The starting design is an antibody Fv set against a DUF4926 domain-containing protein from Cyanophyceae. Every structure and binding outcome described here is a computed prediction, with no laboratory measurement behind it.

Target sequence: MNETIKLLDVVALTEDLPEVNLYRGQVGTIVEILAGGKAFEVEFCDPSGRTYESLGLQPEQFIVLYFAPVSRAYSSFQVNEPR

Starting design: VH: QVQLVQSGAEVKKPGASVKVSCKASGYSLYLRIFHWVRQAPGQRPEWMGWILNLLGLIKYSQKFQDRVNLTRDTSASTVFMELINLRFEDTAIYYCIRKSARPPWGQGTLVTVSS VL: EIVLTQSPLSLPVTLGQPASISCRSSQDVNDEKIKIHANWFQQRPGQSPRRLIYKLSLRASGVPDRFSGSGSGTDFTLRISRVEAEDIGVYYCMQSLPQQWTFGQGTRLEIK

In silico complex, binder last:
């Protein structure tokens, strides 16, 4: 959903982009929101934070990554009273 | 390396239009934003707008939105900036810039508006 | 929208001495959403501008380490630790927010 994509979100490519030597799974950061969320500028950085590529991508070309564990409600038992 | 080669200098009369081209390496248009900036003599650079070439998305500076038109020809790996209803104050060097890790600037196109 | 105000507008320096140029933004430059759009450009006489610093403090490829950038509050600063003759030119701060570029007035660096 475009409404959840925001600046500094970390994303991964969902497709190969061989023309720019990037591949599915490569990680980037949202640095601009374009045309009201129709496209996003994504920067791909080395470990020191230096940009090695910057592309305008559509939301369908990436997935937002979440680094923190996702909390999940655990199943609970209903304890039936014995007879 | 991507190089941006712009069309040559132009002399125009007030009221005319000018269309500056900026040719890039073939695949350099792919998913990239190209910005246009002009710089009049002794002045700071002024941003005019950008185009995202594969998607055809465009943003114009509020100052220029009524007079500037950005287009592309993907098959020729070329982006264009057209400025209409030229005035003397439009005399400037016009640059195209590709947004990238090392944003190359075109060599600049001098547009001179004189009567 | 965003106004960038540079100080000083003229900066005469002696070769080998440090130089410092400030740019005031209407926004806190340490906010990560703002910091990623803070830039410095150098324009040597007769040349197109070139980017020196991006993301507030990162040197662009090929820029000597005597150039550094930092920010405090609404100000961000370009420092040259030892000015060389090739550093003569005009320096512009720039912010690319949001989807548009805004340049400061420029600071002309000259050798005394």
């Amino acid at each position: 959903m475009n409404e959840t994509i925001k600046l500094l979100d970390v994303v991964a490519l969902t497709e190969d982009l061989p023309e720019v030597n990037l591949y599915r799974g490569q990680v980037g950061t949202i640095v601009e929101i374009l045309a009201g969320g129709k496209a996003f500028e994504v920067e791909f950085c080395d470990p020191s934070g230096r940009t090695y590529e910057s592309l305008g991508l559509q939301p369908e070309q990436f997935i937002v990554l979440y680094f923190a564990p996702v909390s999940r409600a655990y199943s609970s038992f209903q304890v039936n009273e014995p007879r | 390396q991507v190089q941006l080669v712009q069309s040559g200098a132009e002399v125009k009369k007030p009221g005319a239009s000018v269309k500056v081209s900026c040719k890039a390496s073939g695949y350099s248009l792919y998913l990239r934003i190209f910005h246009w900036v002009r710089q009049a003599p002794g002045q700071r650079p002024e941003w005019m707008g950008w185009i995202l070439n594969l998607l055809g998305l465009i943003k114009y500076s509020q100052k220029f939105q009524d007079r500037v038109n950005l287009t592309r020809d993907t098959s020729a790996s070329t982006v264009f900036m057209e400025l209409i209803n030229l005035r003397f104050e439009d005399t400037a060097i016009y640059y195209c810039i590709r947004k990238s890790a090392r944003p190359p600037w075109g060599q600049g196109t001098l547009v001179t508006v004189s009567s | 929208e965003i106004v960038l105000t540079q100080s000083p507008l003229s900066l005469p320096v002696t070769l080998g001495q440090p130089a410092s140029i400030s740019c005031r933004s209407s926004q806190d430059v340490n906010d990560e959403k703002i910091k990623i759009h803070a830039n410095w450009f150098q324009q040597r006489p007769g040349q197109s501008p070139r980017r020196l610093i991006y993301k507030l403090s990162l040197r662009a490829s090929g820029v000597p380490d005597r150039f550094s950038g930092s920010g405090s509050g609404t100000d961000f600063t370009l420092r040259i630790s030892r000015v060389e003759a090739e550093d003569i030119g005009v320096y512009y701060c720039m912010q690319s927010l949001p989807q548009q570029w805004t340049f400061g007035q420029g600071t002309r660096l000259e050798i005394k």

Antibody residues carry H: or L: for the heavy or light chain, and target residues have no prefix. Numbering runs sequentially along each chain.

CDR-H1 pairs its backbone with the target through a hydrogen bond from H:Leu31 to Gly56, while the leucine side chain rests on Leu17 and Leu55. H:Ile33 and H:Trp50 cover Leu34. Basic residues meet the target's glutamates: H:Arg32 pairs with Glu53, H:Lys99 with Glu32, and L:Lys55 with Glu43. CDR-L1 lies over Leu7, Leu8 and Val31. Each variant is compared with the parent, the best design up to that point.

## Variant 1: H:Y30F

With H:Y30F in CDR-H1, predicted affinity decreases. H:Tyr30 lies against Glu19 in the parent, whereas the variant cannot be placed reliably on the target. Phenylalanine lacks only the hydroxyl, which suggests that a polar tip is useful beside this acidic loop residue. The tyrosine stays.

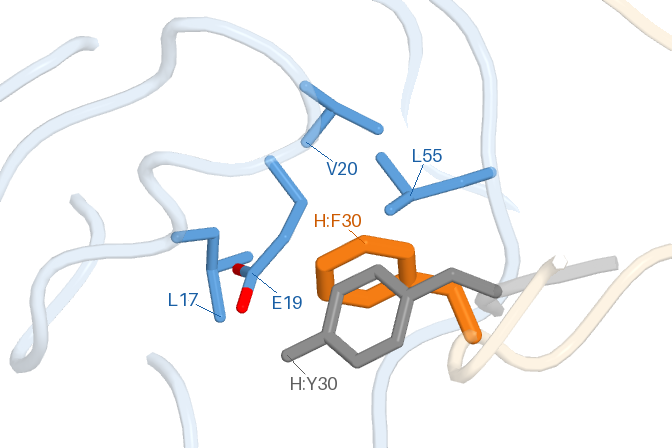
H:Y30F, with the old side chain in gray, the new one in orange, and target residues Leu17, Glu19, Val20 and Leu55 in blue. The close-ups each come from a single predicted structure, whose polar contacts are dashed; some don't hold up in repeat predictions, and the text doesn't count them.

## Variant 2: H:L52Q

The CDR-H2 edit H:L52Q is predicted to weaken binding greatly and is dropped. H:Leu52 sits over Gly56, and the glutamine variant has no dependable binding geometry. Glycine leaves the face of a strand open for close packing, and an amide there may lose water without finding hydrogen-bond partners.

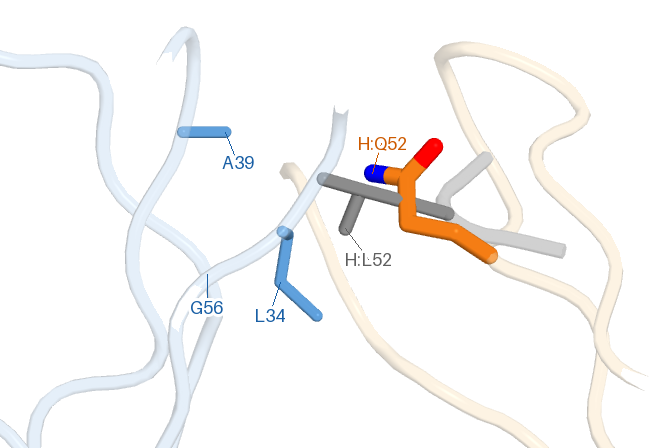
H:L52Q beside target Leu34, Ala39 and Gly56.

## Variant 3: H:Y27A

Predicted affinity falls with H:Y27A, so the parent stands. H:Tyr27 makes no persistent contact with the target and the variant's placement is uncertain, leaving the loss unexplained by contacts. The ring may help to hold CDR-H1 in shape.

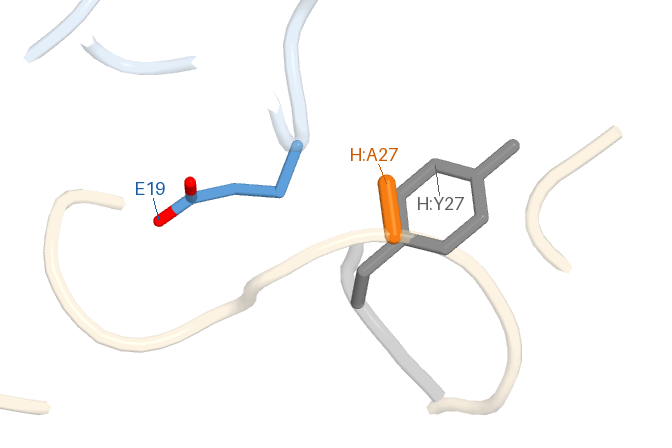
H:Y27A, shown with target Glu19.

## Variant 4: L:Q99L

In CDR-L3, L:Q99L is predicted to be neutral and is not adopted. L:Gln99 hydrogen-bonds to the Ile33 backbone and rests on Leu34, while leucine only grazes Ile33. Elsewhere, H:Tyr30 gains a hydrogen bond to the Glu19 backbone and contact with Val20 and Leu55, as H:Leu31 leaves Leu17 and Leu55 and H:Leu52 leaves Gly56. These gains and losses plausibly cancel.

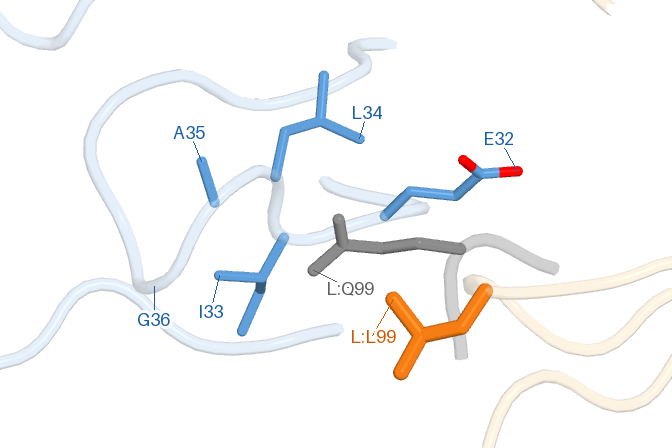
L:Q99L along the target segment from Glu32 to Gly36.

## Variant 5: H:Y30L

H:Y30L is predicted to be strongly deleterious and is discarded. The ring that meets Glu19 is gone, and no well-defined complex emerges. Since leucine fares worse than phenylalanine, a flat aromatic surface seems to matter here beyond hydrophobicity alone.

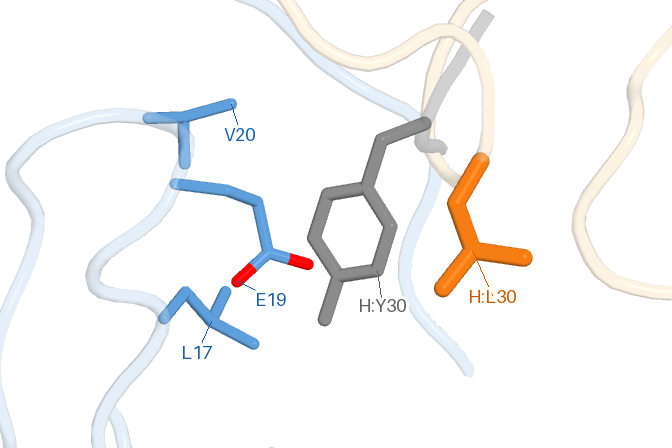
H:Y30L near target Leu17, Glu19 and Val20.

## Variant 6: L:Q99F

L:Q99F is predicted to weaken binding, so glutamine remains. Phenylalanine cannot supply the side-chain hydrogen bond to Ile33, and its own contacts are unresolved. Leucine gives up the same bond at no net cost, making the ring's bulk or shape near Leu34 the likelier problem.

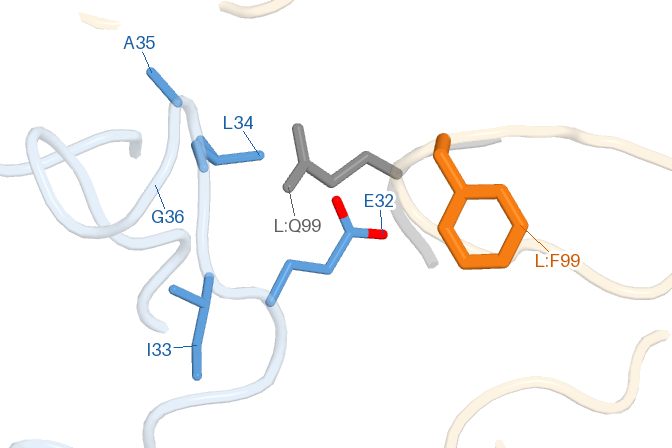
L:Q99F with target Glu32, Ile33, Leu34, Ala35 and Gly36.

## Variant 7: L:H37N

Predicted affinity is essentially unchanged by L:H37N in CDR-L1, and the parent is retained. Histidine hydrogen-bonds to the Val31 backbone and touches Glu32, but the smaller asparagine holds no lasting contact. Meanwhile H:Lys99 switches from Glu32 to Glu41, H:Ser100 gains a hydrogen bond to Glu53, H:Ile33 reaches Gly56, and H:Ala101 leaves Thr51. This heavy-chain adjustment may offset the light chain's loss.

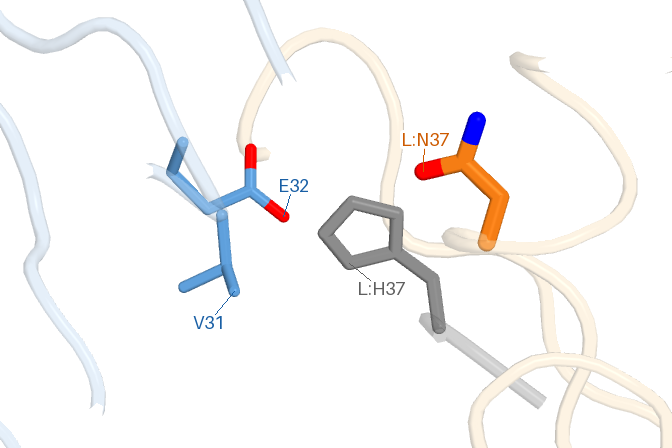
L:H37N beside target Val31 and Glu32.

## Variant 8: H:R32E

The charge reversal H:R32E makes predicted affinity fall steeply and is rejected. In the parent, this CDR-H1 arginine forms a salt bridge with Glu53; the variant has no trustworthy bound arrangement. A carboxylate facing such an acidic sheet probably turns attraction into repulsion.

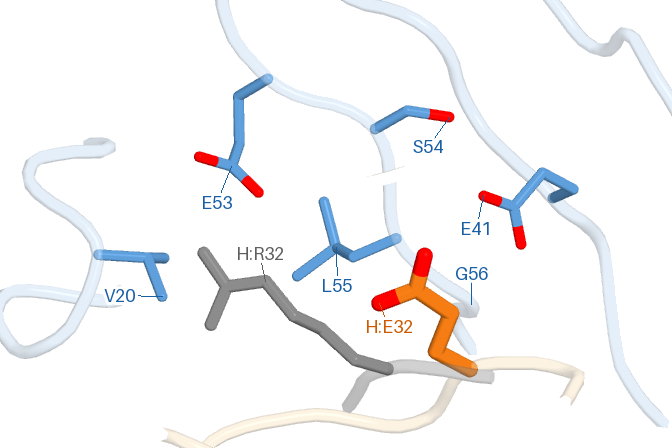
H:R32E with target Val20, Glu41 and the strand from Glu53 to Gly56.

## Variant 9: H:Y30Q

With H:Y30Q, predicted affinity decreases sharply, and tyrosine is again kept. Whether glutamine preserves the contact with Glu19 is unclear, because the complex is poorly defined. Polarity without a ring appears to be no substitute: glutamine and leucine both cost more than phenylalanine does.

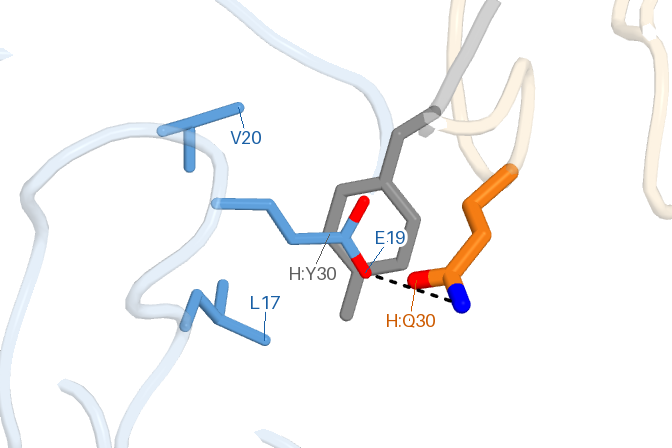
H:Y30Q next to target Leu17, Glu19 and Val20.

## Variant 10: H:L55F

H:L55F in CDR-H2 is predicted to be highly deleterious and is set aside. H:Leu55 leans on Gln58, but the model cannot settle where the phenylalanine variant sits. A broad, rigid ring may fit poorly in the space that leucine occupies.

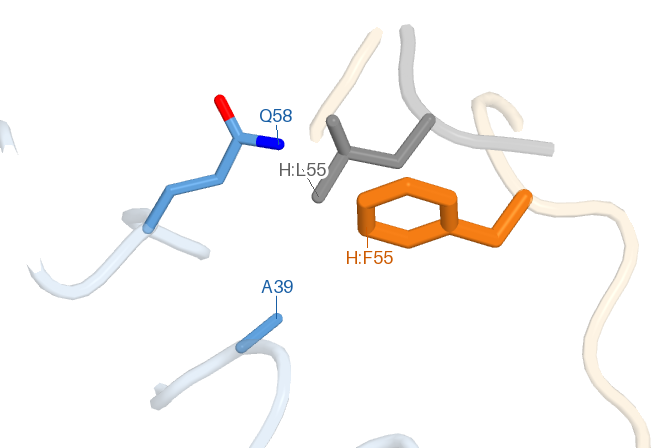
H:L55F near target Ala39 and Gln58.

## Variant 11: H:I33Y

Predicted affinity falls a long way with H:I33Y, which is not kept. H:Ile33 makes a hydrophobic contact with Leu34, and no reliable contacts can be assigned to its replacement. Tyrosine is much longer and probably crowds a surface already shared with H:Trp50.

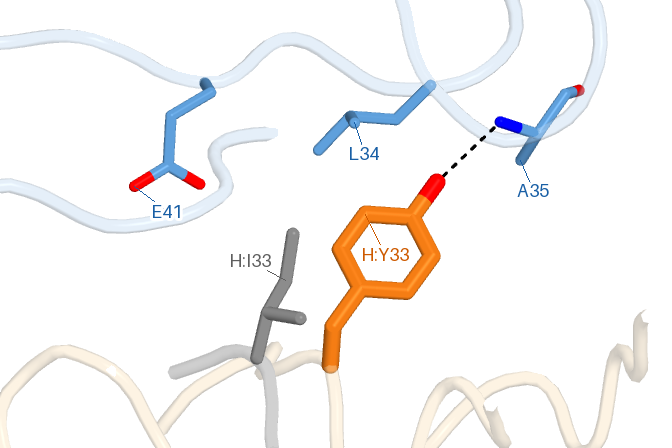
H:I33Y with target Leu34, Ala35 and Glu41.

## Variant 12: H:K99I

The CDR-H3 edit H:K99I is predicted to weaken binding severely, so lysine stays. Isoleucine cannot reproduce the salt bridge with Glu32, and the variant's position on the target is uncertain. A long, flexible cation likely suits this cluster of glutamates far better than a branched hydrocarbon does.

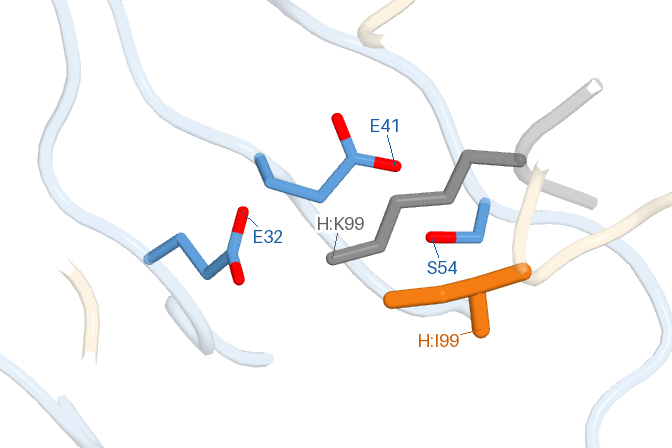
H:K99I among target Glu32, Glu41 and Ser54.

## Variant 13: H:S100R

With H:S100R in CDR-H3, predicted affinity increases, and the variant becomes the parent. Serine has no stable contact, whereas arginine extends along Thr51 and Glu53. H:Ala101 gives up Thr51, and H:Lys99 trades Glu32 for Glu41. Those shifts also occur in the neutral L:H37N variant, so the gain more likely comes from arginine itself, which adds packing and brings positive charge to an acidic surface.

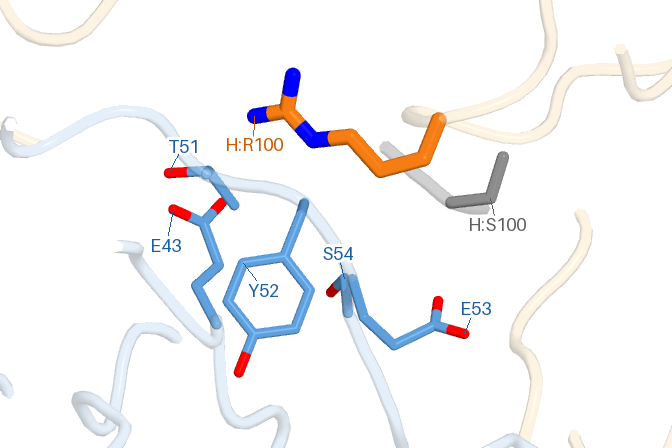
H:S100R with target Glu43 and the stretch from Thr51 to Ser54.

## Variant 14: H:I33V

H:I33V is predicted to be neutral and is not carried forward. In the current parent H:Ile33 lies against Glu41, while valine contacts Leu34. H:Tyr30 picks up Leu17, Val20 and Leu55, as H:Leu31 loses Leu17 and Leu55 and H:Arg32 loses Val20. Taken with the tyrosine result, this suggests that CDR-H1 can resettle around a slightly smaller side chain here more easily than around a much larger one.

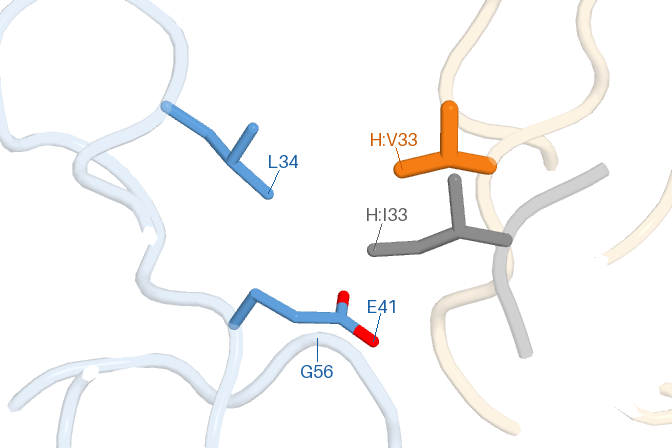
H:I33V beside target Leu34, Glu41 and Gly56.

## Variant 15: H:L31Y

H:L31Y is predicted to strengthen binding and is kept. Tyrosine preserves leucine's contacts with Leu17 and Leu55 and the backbone hydrogen bond with Gly56. It also reaches Glu19 and Leu57 and hydrogen-bonds to Gln61. Elsewhere, L:Lys55 gains a hydrogen bond to the Gly49 backbone, H:Tyr30 leaves Glu19, and H:Lys99 loses a salt bridge that it makes with Glu43 in the parent. The ring appears to fill the leucine-lined patch more fully while its hydroxyl finds a partner at the polar rim.

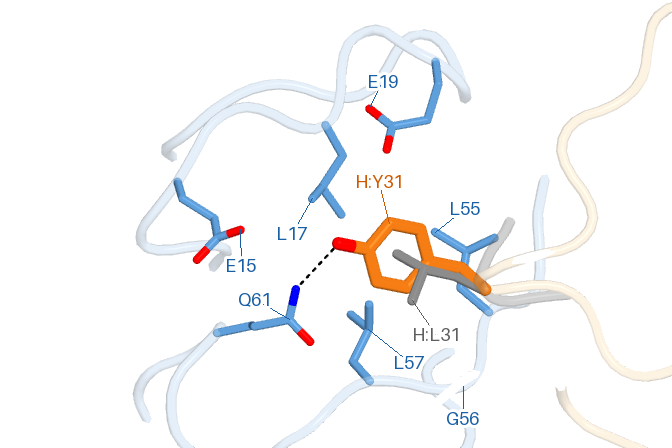
H:L31Y among target Leu17, Glu19, Leu55, Gly56, Leu57 and Gln61.

## What the target wants

The best design combines H:S100R and H:L31Y. Its predicted affinity is far above that of the starting design, although the modelled interface carries only moderate confidence.

Final design: VH: QVQLVQSGAEVKKPGASVKVSCKASGYSLYYRIFHWVRQAPGQRPEWMGWILNLLGLIKYSQKFQDRVNLTRDTSASTVFMELINLRFEDTAIYYCIRKRARPPWGQGTLVTVSS VL: EIVLTQSPLSLPVTLGQPASISCRSSQDVNDEKIKIHANWFQQRPGQSPRRLIYKLSLRASGVPDRFSGSGSGTDFTLRISRVEAEDIGVYYCMQSLPQQWTFGQGTRLEIK

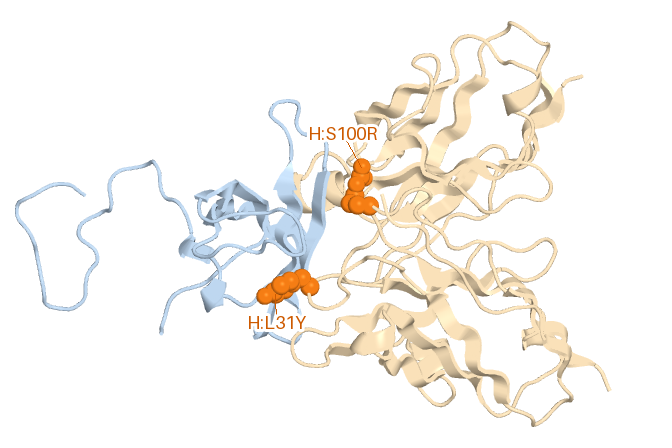
The whole final complex, with the target in pale blue, the antibody in pale orange, and the side chains from H:L31Y and H:S100R as orange spheres.

The predictions favor long, basic side chains over the acidic sheet. In the final model, H:Arg32 and H:Arg98 pair with Glu53, H:Lys99 with Glu41, and L:Lys55 with Glu43. H:Arg100 lies along Thr51, Tyr52 and Glu53 and hydrogen-bonds to the Thr51 backbone.

At the patch formed by Leu17, Leu55 and Leu57, they favor an aromatic ring with a polar tip, as H:Tyr31 provides. Compact aliphatic residues suit the surroundings: H:Leu52 over Gly56, H:Leu55 against Gln58, and either H:Ile33 or H:Val33. H:Tyr30 is preferred to every replacement tried, though those comparisons precede H:L31Y, which takes over the contact with Glu19. The hydrogen bonds from L:His37 and L:Gln99 each appear dispensable when other contacts adjust.

The predictions argue against reversing the charge of H:Arg32, making H:Lys99 hydrophobic, putting an amide in place of H:Leu52, or removing the rings of H:Tyr27 and H:Tyr30. They also disfavor aromatic bulk in place of H:Ile33, H:Leu55 or L:Gln99. A larger side chain is predicted to help where it reaches additional target surface of matching chemistry.